# A nanobody against a Kocuria HTH cro/C1-type protein

The target is an HTH cro/C1-type domain-containing protein from Kocuria.

Target sequence: MAERARLFALNLRAAAGSRTLRELGALTGVDHTALSRILDGHVWPDGYTIARLEVRLGVSLWPPYEE

Starting nanobody, numbered sequentially along the chain: QVQLVESGGGPVEAGGSLRLSCAASGRTSSIIFMAWFRQAPGKEREFLSVLHWSSGVSSIADSVKGRFTMSRDPAKITVYLQMNGLKPEDTAVYYCAAIRSGGLTPLFTPSGYDDWGQGTQVTVSS

Co-folded model of the target and the binder:
């Protein structure tokens, strides 16, 4: 349940590196308050938010659905 | 395997426009991202744009932002690169590429990509 959100947050934190929340927000176009909640593992972002994070950071953050 | 076929390249005068197409076939349901790269003679492949297939969300490299845009047509399983304001410096072979695997895969470098097209030549004359 909450494990999915926490695993995503770990991937996002790895991709973000040493950037601050405000720097990450500026890069991705996702509000830094929303990023804080995602990184804390409290919020599962919608598919558009995930895609924006990925294409702006230049790294995939989530495995595809298996068939 | 996914097969990618680029088209729409050719000669064009400086200031002109071209729209490149890349049609995908084969196991296309496995595509997660599609991207455009280009390679000028003697240079490494340069990232231009990436698109997340299921959402259509895309990103454009800063070097071509404002001139190039990427889009998709899900019915034709095709991505496009619209190139406006073309310059002689844009002369290159343009490649389409796809990512089928997830999990911390780099999107801005060629090493992250599973499938590549043969490329289409764009030549911009002054």

All structures and binding effects here are model predictions, and experiments might show otherwise.

## CDR1 and CDR3 at the target's helix end

The first round applies L107V to the starting design, which serves as the template. Under this swap, predicted binding is far worse. In the template, L107 of CDR3 packs against target E54, G58 and V59, where a helix gives way to a loop, and forms a backbone hydrogen bond with G58. The variant has no reliable pose. Valine is shorter and branches nearer the backbone, so it may fill this corner poorly.

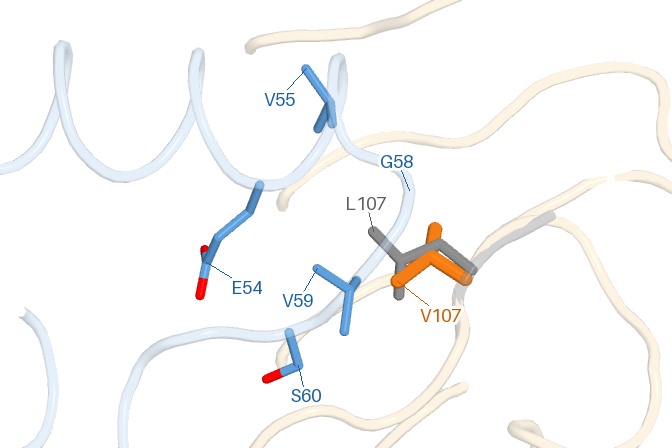
L107V beside target E54, G58 and V59, with the old side chain gray, the new one orange and target residues blue. Only one of the repeated predictions is pictured each time, with dashes for its possible hydrogen bonds; the text follows the consensus of the predictions, so the two can differ.

Modelled binding under F33L with F108L is severely impaired. F33 of CDR1 normally rests on target E54, V55 and S60, and F108 of CDR3 on target L57 and G58. Each swap trades a broad ring for a smaller side chain. No dependable complex emerges, and either could be responsible.

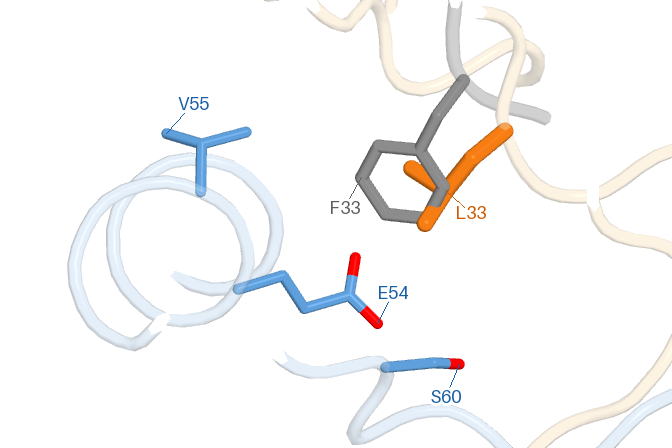
F33L with target E54, V55 and S60.

The CDR3 variant carrying P106Y and F108L is predicted to be a much weaker binder. P106 only grazes target G58 and V59, but its ring may shape the loop beside L107. That restraint and the F108 ring go together, and the uncertain pose cannot show which matters.

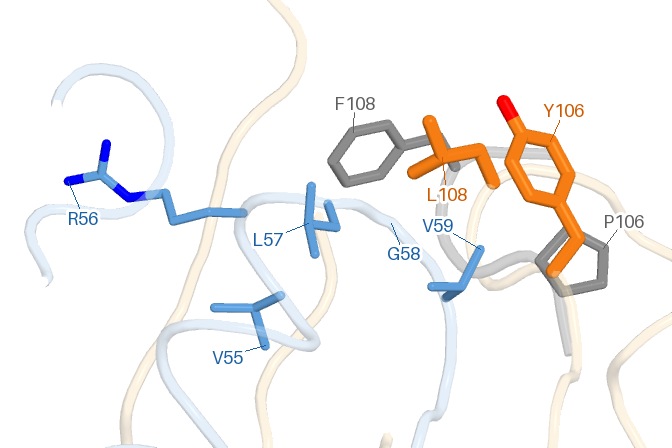
P106Y and F108L along target residues V55 to V59.

The complex with F33L and S58T is expected to bind far less tightly than the template. Binder S58, in CDR2, hardly reaches target V55, and threonine adds just a methyl group. Again no clear pose forms. The recurrence of F33L makes it a suspect, though it is not tested alone.

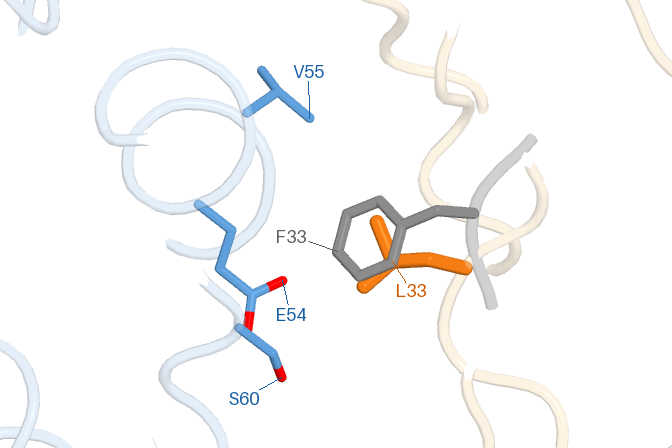
F33L against target E54, V55 and S60.

Under T105Q, computed binding is essentially unaffected. This CDR3 position hydrogen-bonds to target S60 through its backbone, and glutamine keeps the same bonds, which probably explains the tolerance. The template retains threonine.

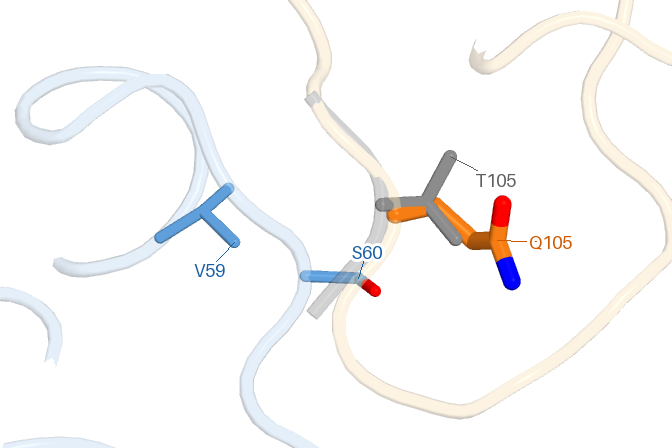
T105Q next to target V59 and S60.

Predicted binding under L104V with T105Y is impaired. L104 in CDR3 packs on target N11 and V59 and bonds through its backbone to target S60. Valine loses those bonds and only brushes target N11, S60 and W62, whereas Y105 keeps its own. This points tentatively to position 104, where branching close to the main chain may disturb the pairing.

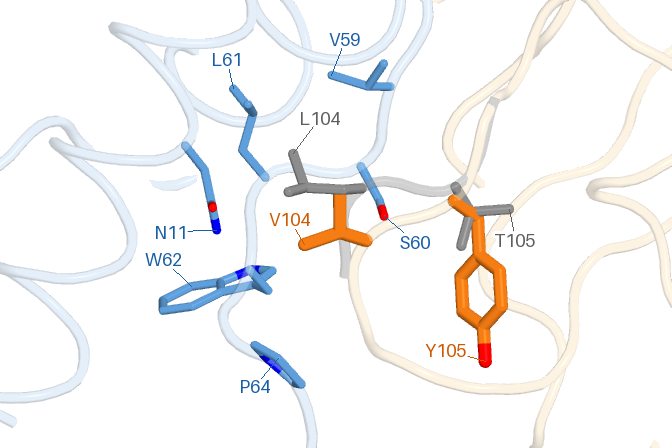
L104V and T105Y near target N11, V59, S60 and W62.

With S59G and L107F, the nanobody is modelled as a much weaker binder. Glycine removes the CDR2 side chain that touches target V55, while phenylalanine puts a rigid ring in leucine's corner. Without a trustworthy pose, the two effects cannot be separated.

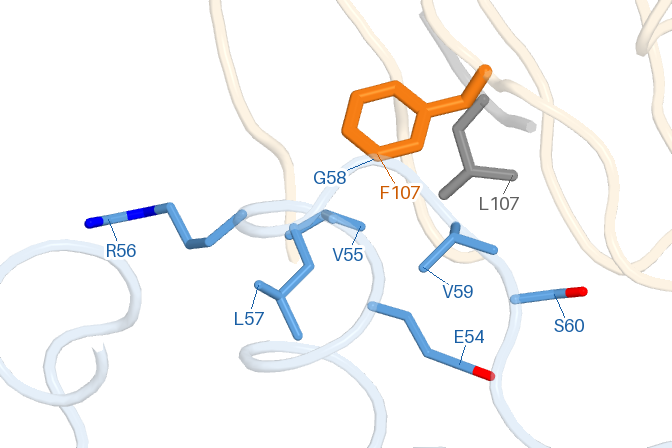
L107F laid onto the template's pose, beside target residues E54 to S60.

The F33V complex is predicted to bind far less tightly than the template, and it has no settled pose. This round isolates the CDR1 position. Valine probably cannot span target E54, V55 and S60 as the ring does, so hydrophobicity alone seems insufficient.

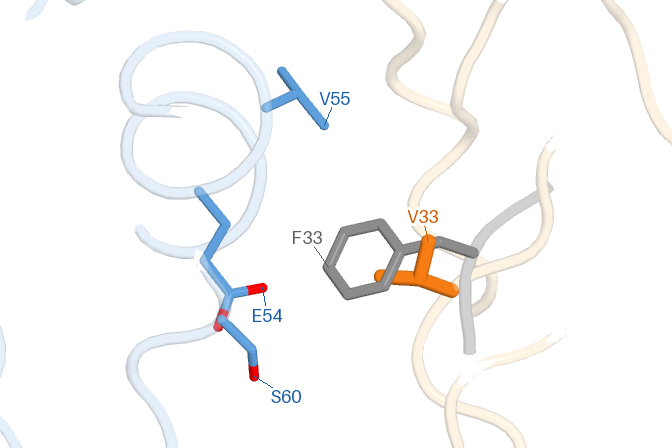
F33V facing target E54, V55 and S60.

## CDR2 on the helix face and the neighbouring loops

Under S55I, predicted binding is better. The CDR2 serine scarcely meets target Y48 and A51, but isoleucine packs on both and on target G47, plausibly covering nonpolar surface that serine leaves open. Binder V57 also shifts its packing from target R52 to V55, and binder G103 gains a backbone hydrogen bond with target P63. The variant becomes the template.

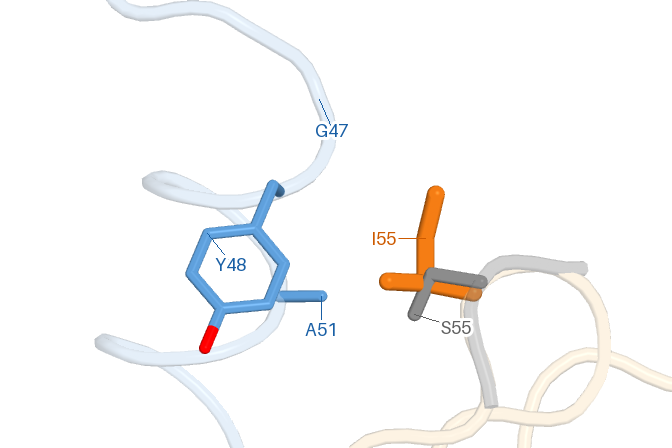
S55I with target G47, Y48 and A51.

Computed binding under F33M with L107K is severely impaired, leaving no credible pose. Methionine replaces the flat CDR1 ring with a flexible chain, and lysine brings a charge to a CDR3 position used for packing. Although target E54 is nearby, its opposite charge does not appear to rescue the pair.

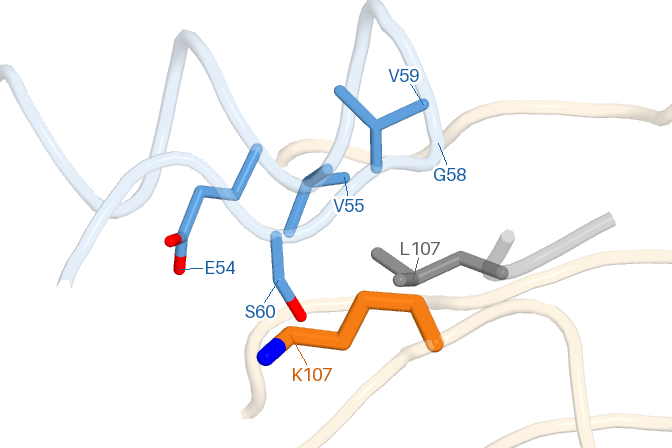
L107K near target E54, G58 and V59.

The variant combining L104N and L107Y is expected to be a far weaker binder. Both CDR3 leucines pack on target V59 in the template. One becomes small and polar, the other bulky and aromatic, and the pose is too uncertain to apportion the loss.

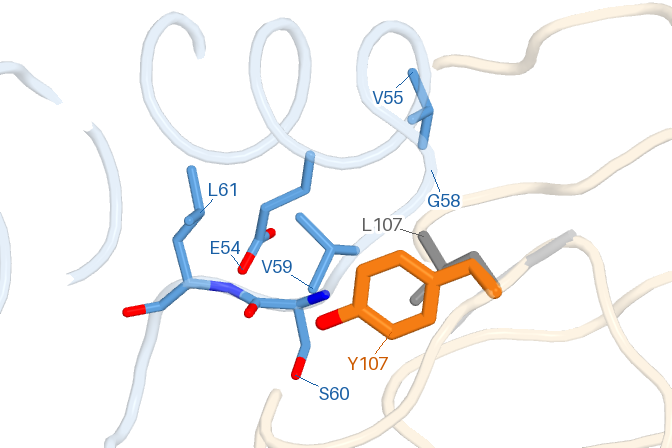
L107Y superimposed on the template's pose, near target E54, G58, V59 and S60.

The complex carrying H52K and V57L, both in CDR2, is predicted to bind more tightly than the template. Binder H52 packs only on target A51. Lysine keeps that contact, forms a salt bridge with target E54 and hydrogen-bonds to the backbone of target W62. The longer leucine at binder position 57 adds target R52 to its contacts with Y48, A51 and V55, while binder F33 loses touch with target V55. Both swaps enter the template.

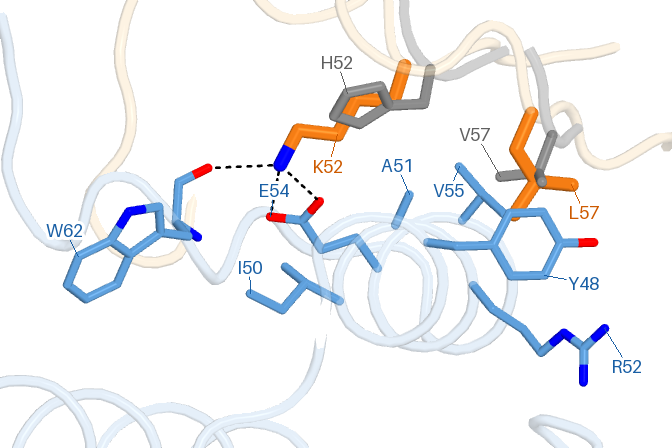
H52K and V57L among target Y48, A51, R52, E54, V55 and W62.

Under L107F alone, modelled binding is far worse. The ring keeps leucine's contacts and even adds target V55. Elsewhere, binder S59 loses its hydrogen bond to the target V55 backbone, and binder G103 gains one to target S60. These contacts hardly explain so large a drop, though the ring may fit the corner awkwardly.

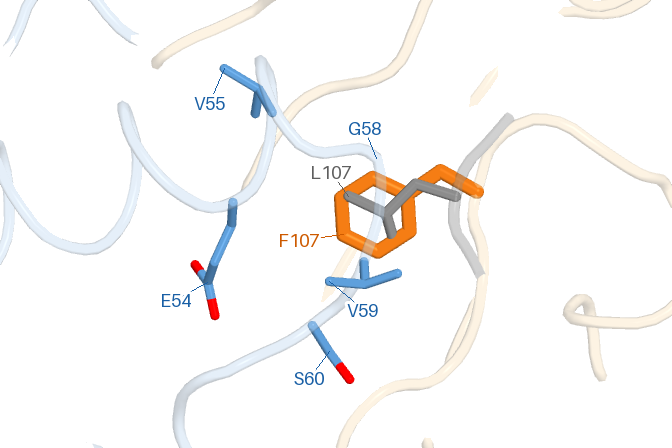
L107F against target E54, V55, G58, V59 and S60.

Predicted binding under the reversal K52H is impaired. Histidine still touches target A51, but the salt bridge to E54 and the bond to W62 disappear. Binder V50 and L57 also lose their packing on target V55. With binder L57 held constant, this round shows that lysine contributes in its own right, probably through its reach and positive charge.

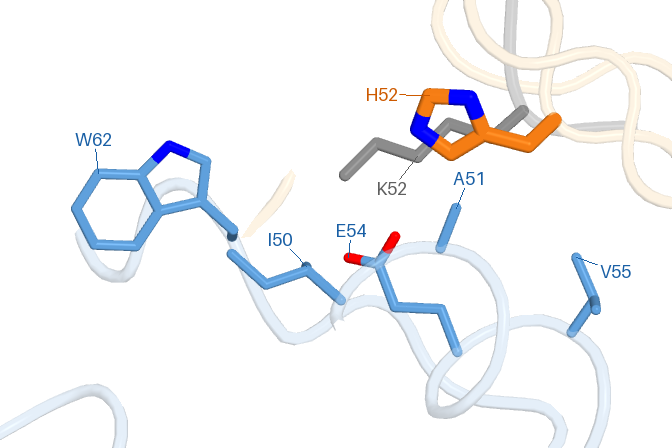
K52H near target A51, E54 and W62.

## CDR3 along the target's C-terminal loop, and the CDR2 tip

The CDR3 variant with R100K and G102A is computed to be a weaker binder. Binder R100 just reaches target E67, and lysine makes no lasting contact. Alanine packs on target P63 but lacks glycine's backbone hydrogen bond with target Y65. That may be a poor exchange, although neither swap is isolated.

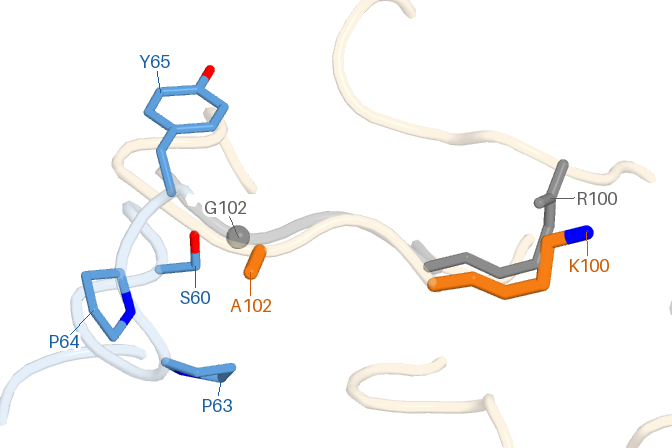
R100K and G102A with target P63, P64 and Y65.

The complex with I55E and G103F is predicted to bind less tightly than the template. Glutamate places a charge on the largely nonpolar helix patch, keeping target G47 and A51 but losing Y48. In CDR3, phenylalanine packs on target N11 and P64 but gives up glycine's backbone bond with target P63. Either change could be costly.

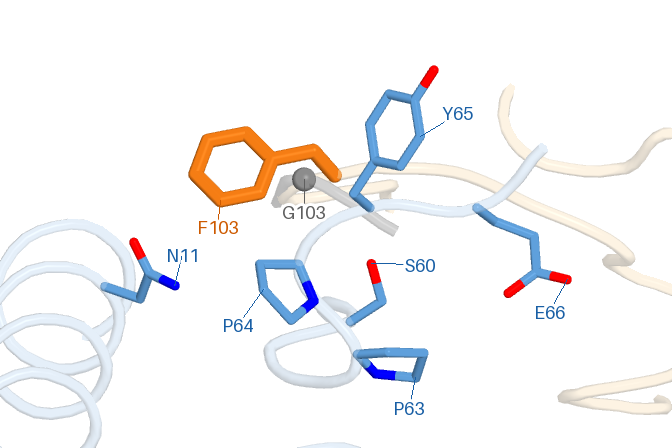
G103F beside target N11, P63 and P64.

Under G102F with L107M, expected binding is far worse. F102 packs on target W62 and Y65 at the expense of the backbone bond to Y65, while M107 keeps leucine's contacts. Binder G103 gains a backbone bond with target W62, but binder K52 loses its own bond to W62 and its packing on target E54. The ring may displace the loop, though methionine cannot be cleared.

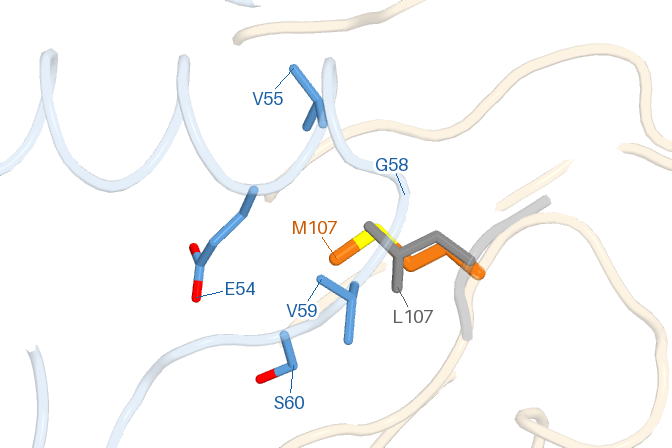
L107M with target E54, G58, V59 and S60.

Predicted binding under I55P with L104G is improved, and both swaps join the template. In CDR2, proline keeps the packing on target Y48 and A51 but releases G47. In CDR3, glycine gives up leucine's packing on target N11 and V59 yet, unlike the earlier valine, still pairs with the target S60 backbone. Binder G103 now bonds to target S60 and W62 in place of P63, and binder K52 loses its bond to W62. Glycine may let CDR3 settle against the target loop, and proline may stiffen CDR2, but their shares are unknown.

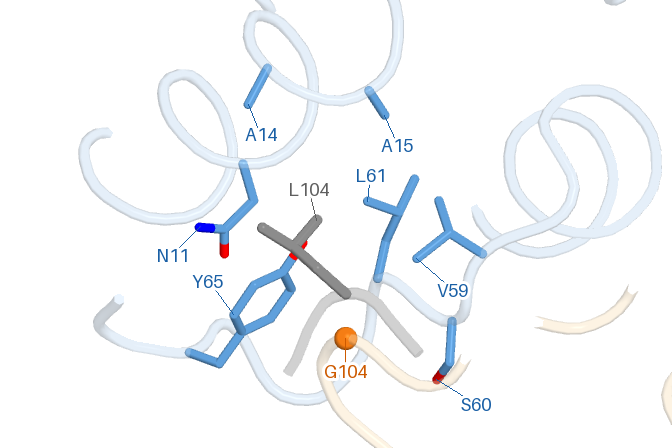
L104G near target N11, V59 and S60.

As a variant of this template, P106L is modelled as a weaker binder. Like proline, leucine makes little contact, merely skimming target G58. Although binder T105 gains packing on target S60, binder G103 and G104 lose their backbone bonds to the target's S60 and W62 stretch. Proline therefore seems to act by holding its CDR3 neighbours in position.

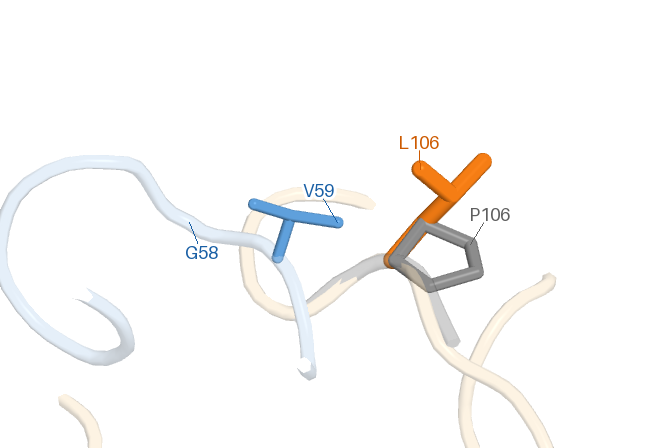
P106L next to target G58 and V59.

## The whole interface

The best design carries H52K, S55P, V57L and L104G relative to the start. It is predicted to bind far better than the starting nanobody, with a confidently modelled interface.

Final sequence: QVQLVESGGGPVEAGGSLRLSCAASGRTSSIIFMAWFRQAPGKEREFLSVLKWSPGLSSIADSVKGRFTMSRDPAKITVYLQMNGLKPEDTAVYYCAAIRSGGGTPLFTPSGYDDWGQGTQVTVSS

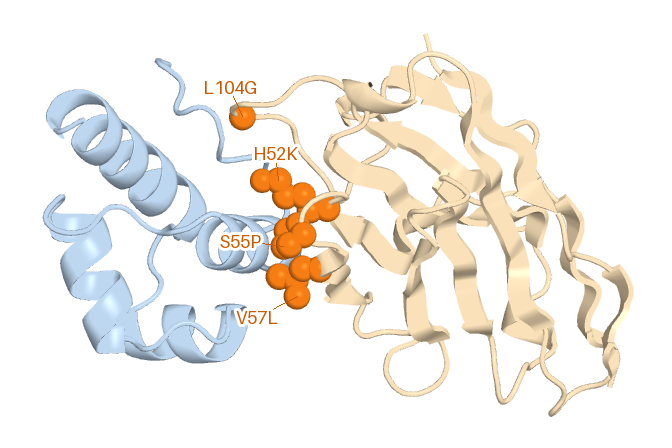
The final complex, with the target pale blue, the binder pale orange and side chains that differ from the start as orange spheres.

On the target's helix, the predictions favor nonpolar cover of Y48, A51 and V55, supplied by binder P55, L57 and V50, with binder S59 bonding to the V55 backbone. Isoleucine also serves at binder position 55. Target E54 is best met by a long, positive side chain, lysine rather than histidine at binder position 52.

Around the helix end, they favor keeping binder F33 and L107, since every variant altering either is predicted to bind far worse. Binder F108, which covers target L57 and G58, also looks worth keeping, though it is only changed in pairs.

Along the target loop, the predictions favor backbone pairing with G58, S60 and W62, supported by glycines at binder positions 102 to 104 and proline at 106, while position 105 tolerates glutamine. They argue against a smaller side chain at binder position 33 or a ring at 107 and, less certainly, against a negative charge at 55 or added bulk that trades CDR3's backbone hydrogen bonds for packing.